Editing a nanobody against an Immunity protein 45 domain

The starting design is a 120-residue nanobody set against an Immunity protein 45 domain-containing protein from Comamonadaceae. Nothing was tested at the bench: all structures and effects on binding are model predictions. Numbering runs sequentially along each chain, not by an antibody scheme.

Target: MSTKEPAIGGVKASWSPLSSWPSTLIYRGTVFRCLKAVWPYENVVDFMVVVDHESPCGFAFIVTTGYKAGHILVKLPVDARAPNAQALSTDWIIANWAYWIYPECPVECVRVIENYPSEVQIEDAALSAPRGLQMK

Starting design: QVQLQESGGGSVQAGGSLRLSCVASGSSISDYPVDWYRQAPGKQRELVAGINYKGVIIYGDFVKGRFTISRDNAKNTVYLQMDSLKPEDTAVYYCAARSHYRLPGGDEYWGHGTQVTVSS

The two are predicted to dock like this:
Amino acid sequence: MSTKEPAIGGVKASWSPLSSWPSTLIYRGTVFRCLKAVWPYENVVDFMVVVDHESPCGFAFIVTTGYKAGHILVKLPVDARAPNAQALSTDWIIANWAYWIYPECPVECVRVIENYPSEVQIEDAALSAPRGLQMK
Amino acid sequence: QVQLQESGGGSVQAGGSLRLSCVASGSSISDYPVDWYRQAPGKQRELVAGINYKGVIIYGDFVKGRFTISRDNAKNTVYLQMDSLKPEDTAVYYCAARSHYRLPGGDEYWGHGTQVTVSS
């Protein structure tokens, strides 16, 4: 959930290093950008956290970039889940990245964003008037 | 397809050692994460050790340096060296090759297990 005022115009996405992610929790929709990849056609690959009731922790990572987009990367063990939360534990993800998630990309080369950015607000997309009010 | 066969189990006195082997056939396991799990009667299966396709190793907390996992890709085999065995290590030990998205197939592959019994 995001508590923000509707914005006029685009907001630049802000990726942060995984190693300094500011929250102890990683929620559904969070994206991990791996700046080192071994795919033949991509130097960068993204994984997104999704709900997966068949995973022991209730979450999985799905590939969202390149020709393997849509594949499940990994189903994590129950220990990946933060206690008493609908979220993954940041500390667990960092500590177990190389074994469980994607050893081809060192943790220090992983960037994180809370959801892919969207430049379209509901009012902008569904009900936007021509720009007589304040729009470009 | 991958088929896994454990061996090396048996009975040993506390303080003793055993070496478990997980031999794979059908395909090379060099590209698979391979884990050892154990299950004692009435308990849930628990991770003992794992070695992934990049050689990264993990151990369950209870191992405390007593066990060592290794991989010999030329023999298509993963080993679990178990030293300083305790009666609480008594369980059936299973090896599993975990599926990964860079590999074909979505299923895990499991051996049928080998019994380890540690008497005091």
């Amino acid at each position: 959930m995001s508590t923000k005022e509707p914005a006029i115009g685009g907001v630049k996405a802000s990726w942060s290093p995984l190693s300094s992610w500011p929250s102890t929790l990683i929620y559904r929709g969070t994206v991990f950008r791996c700046l080192k990849a071994v795919w033949p056609y991509e130097n960068v690959v993204d994984f997104m956290v999704v709900v997966d009731h068949e995973s022991p922790c209730g979450f999985a990572f799905i590939v969202t970039t390149g020709y393997k987009a849509g594949h499940i990367l990994v189903k994590l063990p129950v220990d990946a889940r933060a206690p008493n939360a609908q979220a993954l534990s940041t500390d667990w993800i960092i500590a177990n990245w190389a074994y469980w998630i994607y050893p081809e990309c060192p943790v220090e080369c992983v960037r994180v964003i809370e959801n892919y950015p969207s430049e379209v607000q509901i009012e902008d997309a569904a009900l936007s008037a021509p720009r007589g009010l304040q729009m470009k | 397809q991958v088929q896994l066969q454990e061996s090396g189990g048996g009975s040993v006195q506390a303080g003793g050692s055993l070496r478990l082997s997980c031999v794979a056939s059908g395909s090379s396991i060099s590209d698979y994460p391979v884990d050892w799990y154990r299950q004692a009667p009435g308990k849930q299966r628990e991770l003992v050790a794992g070695i992934n396709y990049k050689g990264v190793i993990i151990y369950g907390d209870f191992v405390k340096g007593r066990f060592t996992i290794s991989r010999d890709n030329a023999k298509n085999t993963v080993y679990l060296q178990m030293d300083s065995l305790k009666p609480e290590d008594t369980a059936v030990y299973y090896c599993a090759a975990r599926s990964h998205y860079r590999l074909p197939g979505g299923d895990e592959y499991w051996g049928h297990g080998t019994q380890v019994t540690v008497s005091s």

The binder's Asp35, Ile51 and Asn52 hydrogen-bond to the target's helical Tyr99, while its Val56, Ile58 and Arg98 lie against the same helix. Its Tyr53 and Lys54 meet the target's Pro103 loop. In CDR3, Tyr101 sits among target residues including Trp39, Lys68 and Leu73, and Arg102 forms a salt bridge with target Glu104. This design is the first reference, and each variant is made from the reference of the moment.

1. What does G50N+I58Y do in CDR2? Result: The variant ranks worse. The binder's Gly50 only grazes target Tyr99, and Ile58 rests on Tyr99 and Trp100. Both replacements are larger and may crowd the helix, but the variant has no reliable pose to confirm this.

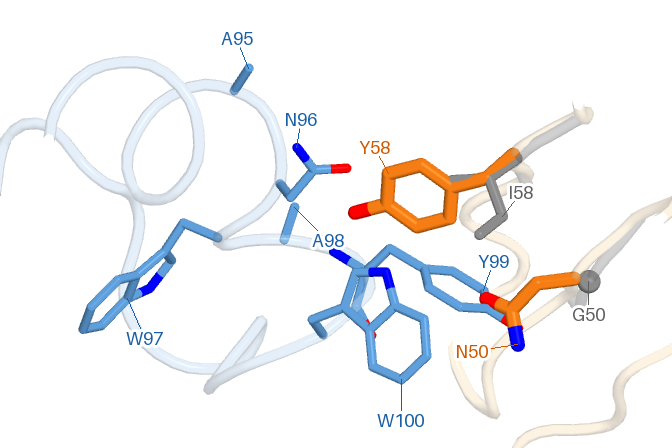
G50N+I58Y overlaid on the reference pose near target Tyr99 and Trp100, with old side chains gray, new ones orange and target residues blue. In every panel, a dashed line is a polar contact in that particular model; the description keeps to bonds found in a majority of the models.

2. How does G50D+Y53F fare? Result: It is predicted to be deleterious. Phenylalanine lacks the hydroxyl with which the binder's Tyr53 can hydrogen-bond to target Glu104, and aspartate brings charge near target Tyr99. The docking becomes uncertain, and either edit could be responsible.

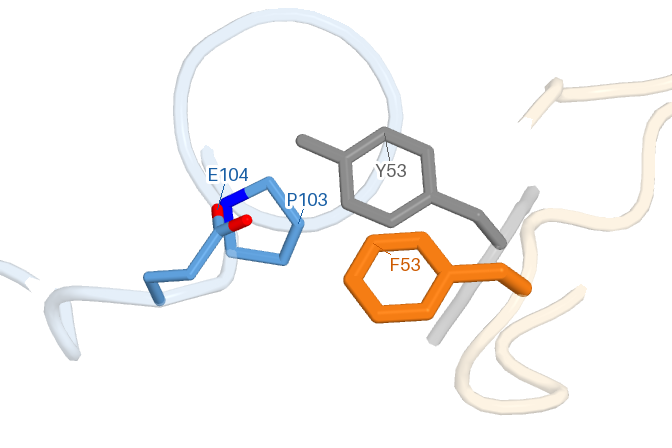
Y53F overlaid on the reference pose beside target Pro103 and Glu104.

3. What about Y53K+R98M, spanning CDR2 and CDR3? Result: It comes out behind in the prediction. Lysine could in principle pair with target Glu104, but gives up the ring lying on Pro103. Methionine removes the charged group of binder Arg98, which leans on target Trp100. No dependable pose emerges.

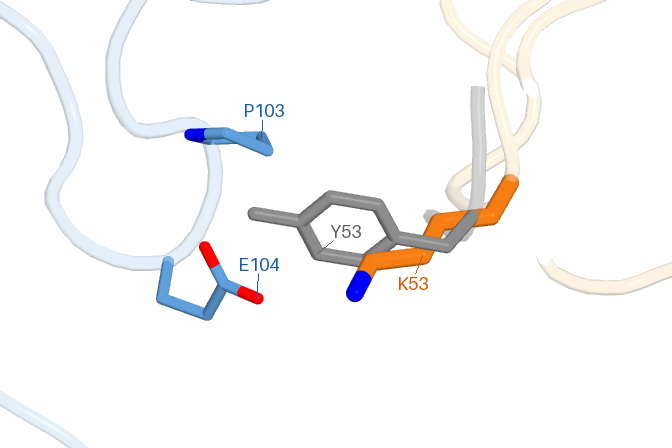
Y53K with target Pro103 and Glu104.

4. How do the conservative CDR2 edits I51L+I58V compare? Result: They are inferior by the score, and the binder's placement is unclear. Its Ile51 bonds to target Tyr99 through the backbone, which leucine retains, while valine shortens the side chain covering Tyr99 and Trp100. Exact shape may matter here.

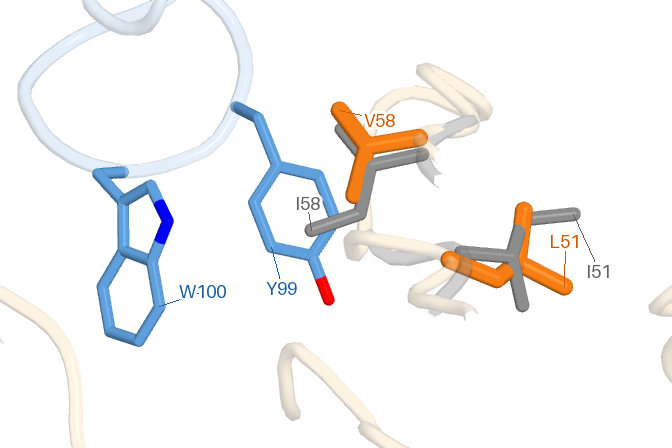
I51L+I58V with target Tyr99 and Trp100.

5. What follows from I51S+N52G in CDR2? Result: The modelled interface deteriorates. Glycine removes the binder's Asn52 amide, which bonds to the backbone of target Ala98 and Tyr99, and serine removes hydrophobic bulk next door. Both might loosen the loop, which would fit the lack of a settled pose.

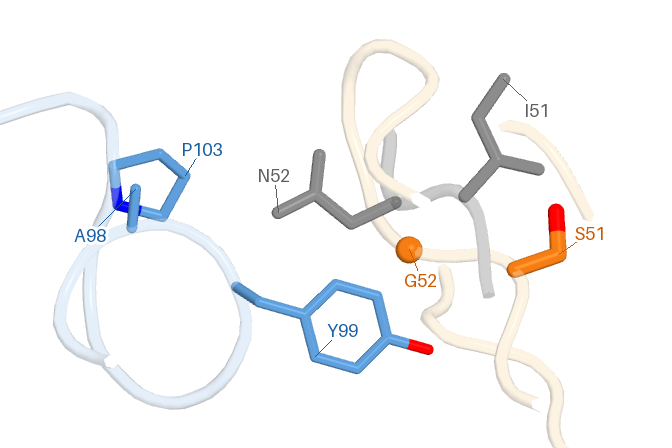
I51S+N52G near target Ala98, Tyr99 and Pro103.

6. What happens with P33A+G106Y, in CDR1 and CDR3? Result: The modelled interface improves greatly, and this variant becomes the reference. Neither original residue touches the target steadily. Now the binder's Ala33 brushes Tyr99, and its Tyr106 lies across Ile72, Val74 and Lys75. Binder Arg102 and Leu103 also gain backbone hydrogen bonds to target Lys68. A broad ring suits this largely hydrophobic stretch and plausibly steadies CDR3, though Ala33 may contribute.

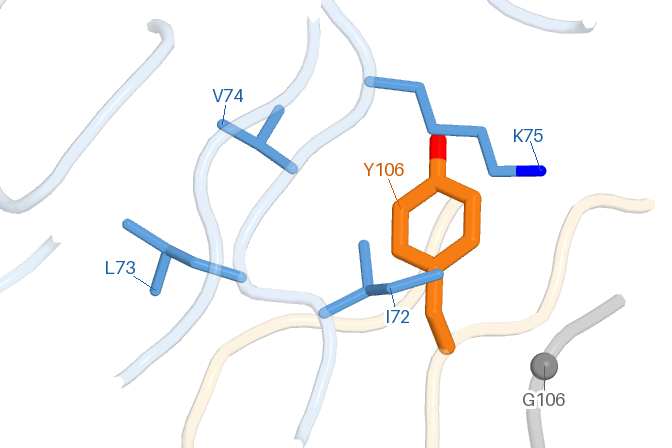
G106Y with target Ile72, Leu73, Val74 and Lys75.

7. Where does R98E+L103F in CDR3 land? Result: It ranks far worse, without a trustworthy pose. Glutamate reverses the charge beside target Trp100, whose electron-rich ring generally prefers a cation. The binder's Leu103 bonds to target Lys68 through its backbone, so a ring there offers no obvious gain.

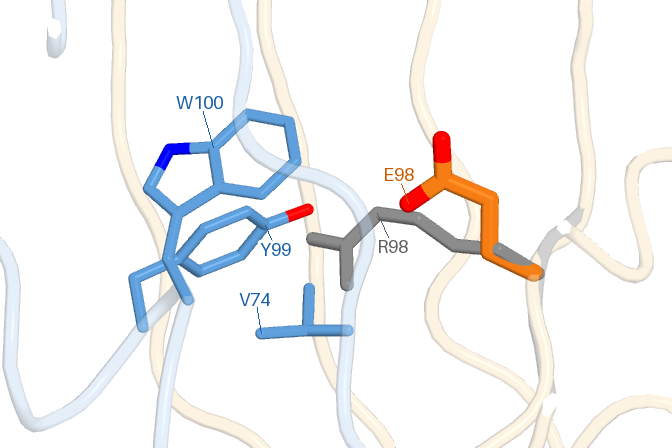
R98E overlaid on the reference pose near target Val74, Tyr99 and Trp100.

8. What is the effect of N52F+R102W, in CDR2 and CDR3? Result: It is predicted to be strongly deleterious. Phenylalanine cannot reproduce the side-chain bonds from binder Asn52 to the target helix. Tryptophan adds bulk where binder Arg102 makes a backbone bond to target Lys68, but with the pose unresolved its share is unknown.

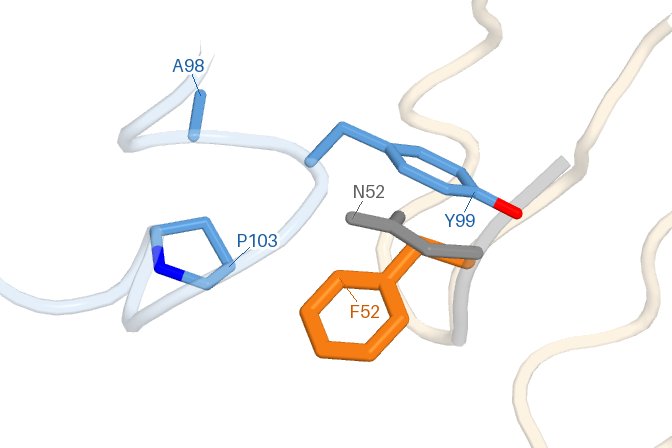
N52F near target Ala98, Tyr99 and Pro103.

9. And G50F+N52E in CDR2? Result: The variant falls far behind in the prediction and cannot be placed with confidence. Phenylalanine may find no room by target Tyr99. Glutamate is longer than the binder's Asn52 and cannot donate hydrogen bonds to the target's backbone carbonyls.

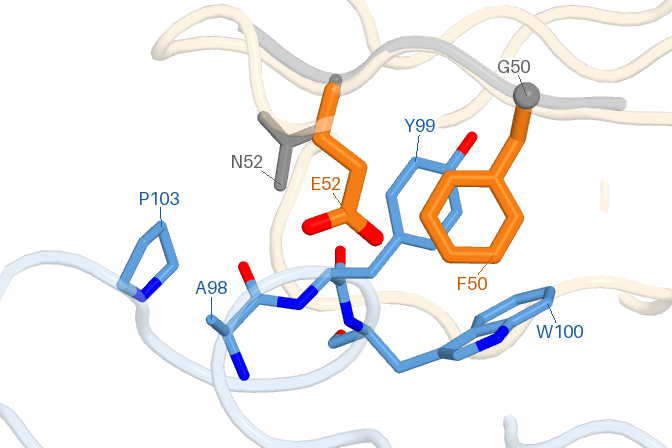
G50F+N52E overlaid on the reference pose near target Ala98, Tyr99 and Trp100.

10. How does G50I+R98Y perform? Result: It is far inferior by the score. Isoleucine adds a branched side chain next to target Tyr99, and tyrosine replaces the flexible cation on target Trp100 with a rigid ring. Crowding is plausible at either site, though no firm pose shows it.

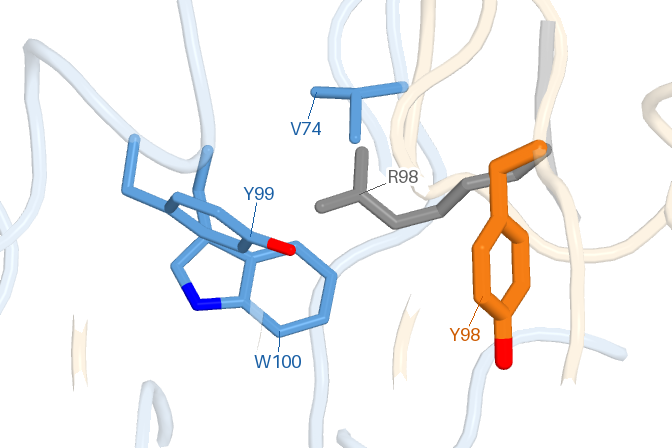
R98Y overlaid on the reference pose near target Val74, Tyr99 and Trp100.

11. What does Y101F+Y106G do in CDR3? Result: The modelled interface deteriorates sharply. Returning the binder's position 106 to glycine forfeits the packing on target Ile72, Val74 and Lys75. Phe101 keeps target Leu73 and Tyr102 but loses Val63 and Lys68. Binder Leu103 also loses its bond to Lys68, and Tyr53 its packing on Glu104. This supports a role for Tyr106, without isolating it.

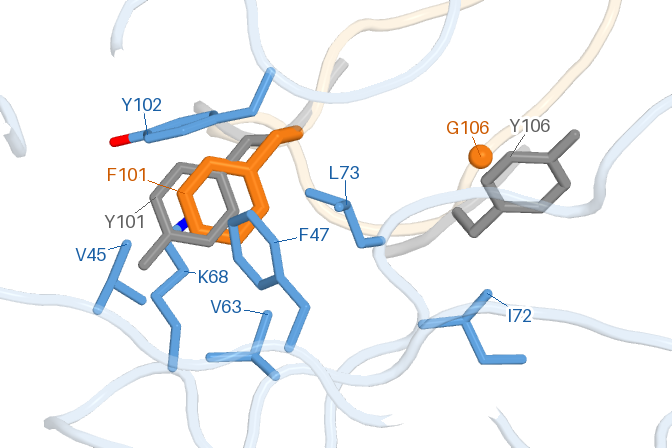
Y101F+Y106G with target Val63, Lys68, Ile72, Leu73 and Tyr102.

12. How does N52Y+I58M in CDR2 turn out? Result: It ranks much worse, with no convincing pose. Tyrosine probably cannot put its hydroxyl where the binder's Asn52 amide meets the target backbone. Methionine is hydrophobic like Ile58, but may fit less snugly on target Tyr99 and Trp100.

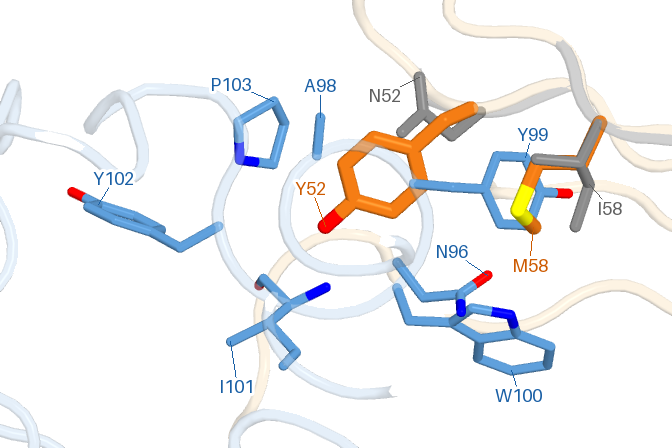
N52Y+I58M overlaid on the reference pose near target Ala98, Tyr99 and Trp100.

13. What comes of N52D+Y101M? Result: It is predicted to be highly deleterious, and the docking is again uncertain. Aspartate matches the size of binder Asn52 but lacks its hydrogen-bond donor, suggesting that size alone is insufficient. Methionine also replaces the ring among target Val63, Lys68, Leu73 and Tyr102, so the cause stays open.

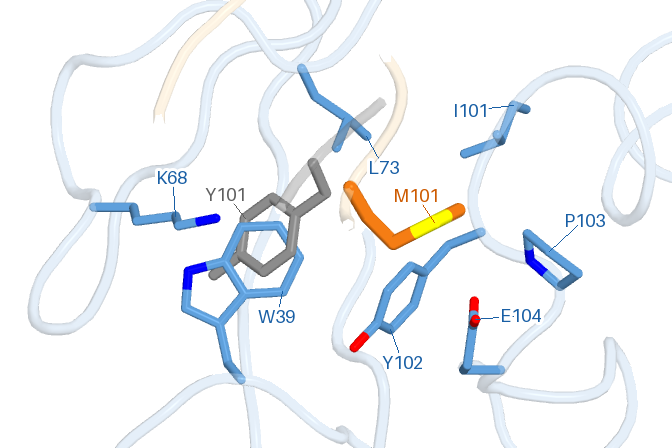
Y101M near target Trp39, Lys68, Leu73 and Tyr102.

14. How does R102F+D107G in CDR3 compare? Result: It comes out ahead in the prediction and becomes the reference. Where binder Arg102 made a backbone bond to target Lys68, Phe102 rests on Trp39 and Glu104, and binder Tyr106 now reaches Leu73 too. Aromatic packing on Trp39 may explain the gain. Position 107 has no steady contact before or after, but glycine could help the loop adjust.

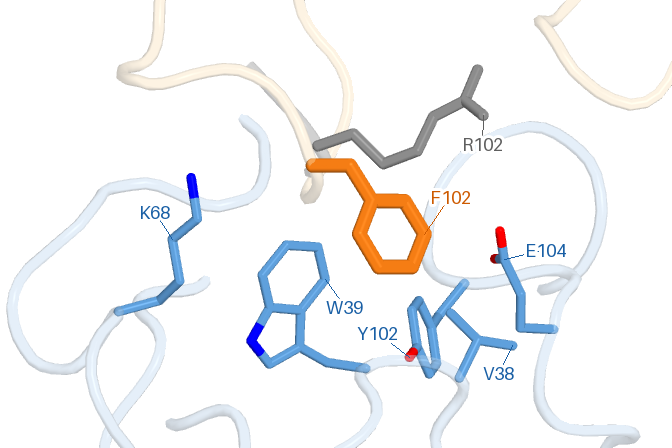
R102F with target Val38, Trp39, Lys68 and Glu104.

15. What about K54A+Y101P, in CDR2 and CDR3? Result: The variant ranks better and is the new reference. The binder's Ala54 touches target Pro103 as lysine did. Pro101 sits on target Trp39 and Leu73, giving up tyrosine's bonds to Glu42 and Lys68 and its packing on Val63, Lys68 and Tyr102. Binder Phe102 gains Pro40 and a backbone bond to Lys68, Asp35 gains packing on Tyr99, and Tyr53 lets go of Glu104. Proline may hold CDR3 in a suitable shape, though the two edits cannot be separated.

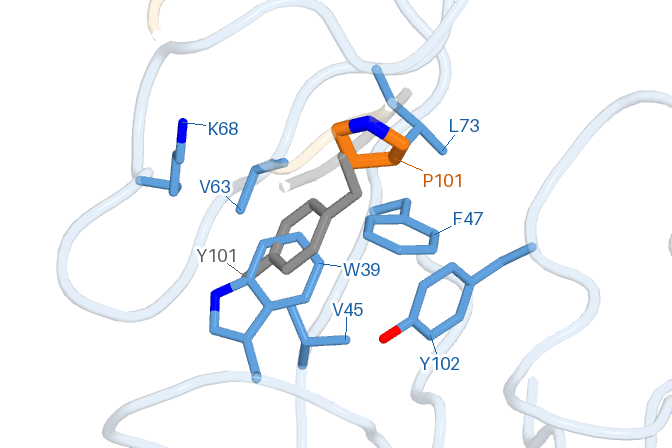
Y101P with target Trp39, Val63, Lys68, Leu73 and Tyr102.

16. What does G50I+E108P do, in CDR2 and CDR3? Result: It is far inferior by the score, with no stable placement. The binder's Glu108 only skims target Lys75, but proline could distort the loop. Isoleucine again adds bulk by target Tyr99, where every replacement of Gly50 has accompanied a lost pose.

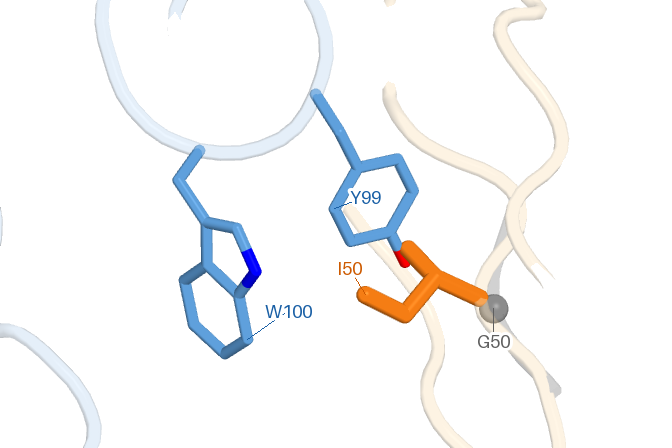
G50I overlaid on the reference pose near target Tyr99 and Trp100.

The best design is variant 15, carrying P33A+K54A+Y101P+R102F+G106Y+D107G. It ranks far better than the start, and its interface is predicted with confidence.

Final design: QVQLQESGGGSVQAGGSLRLSCVASGSSISDYAVDWYRQAPGKQRELVAGINYAGVIIYGDFVKGRFTISRDNAKNTVYLQMDSLKPEDTAVYYCAARSHPFLPGYGEYWGHGTQVTVSS

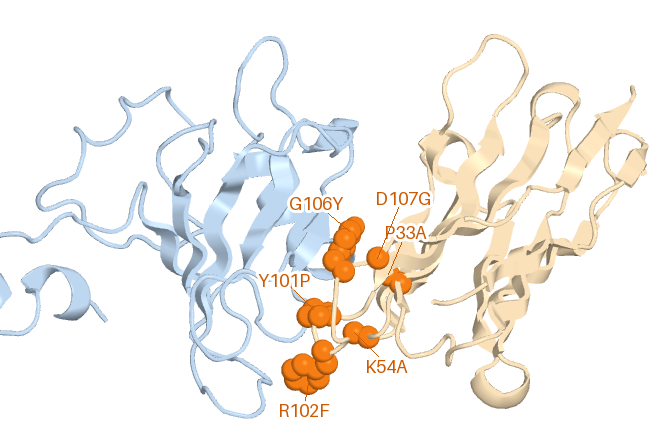
The whole final complex, with the target pale blue, the binder pale orange and side chains that differ from the start as orange spheres.

What does this target want from a binder? At the target's Tyr99 helix, the predictions favor keeping the original grip: hydrogen bonds from binder Asp35, Asn52 and the Ile51 backbone, hydrophobic cover from Val56 and Ile58, and Arg98 on target Trp100. Target Pro103 is met by the Tyr53 ring, and alanine suffices at 54.

In CDR3, they favor tyrosine at 106 across target Ile72 to Lys75, proline at 101 and phenylalanine at 102 against target Trp39, and a backbone at 102 and 103 that can bond to target Lys68. Polar contacts with target Glu104 appear dispensable.

They disfavor any side chain at the binder's position 50, replacing Asn52, Ile58 or Arg98, and stripping the ring from 106. Since all edits came in pairs, these cautions rest on recurring patterns rather than isolated effects.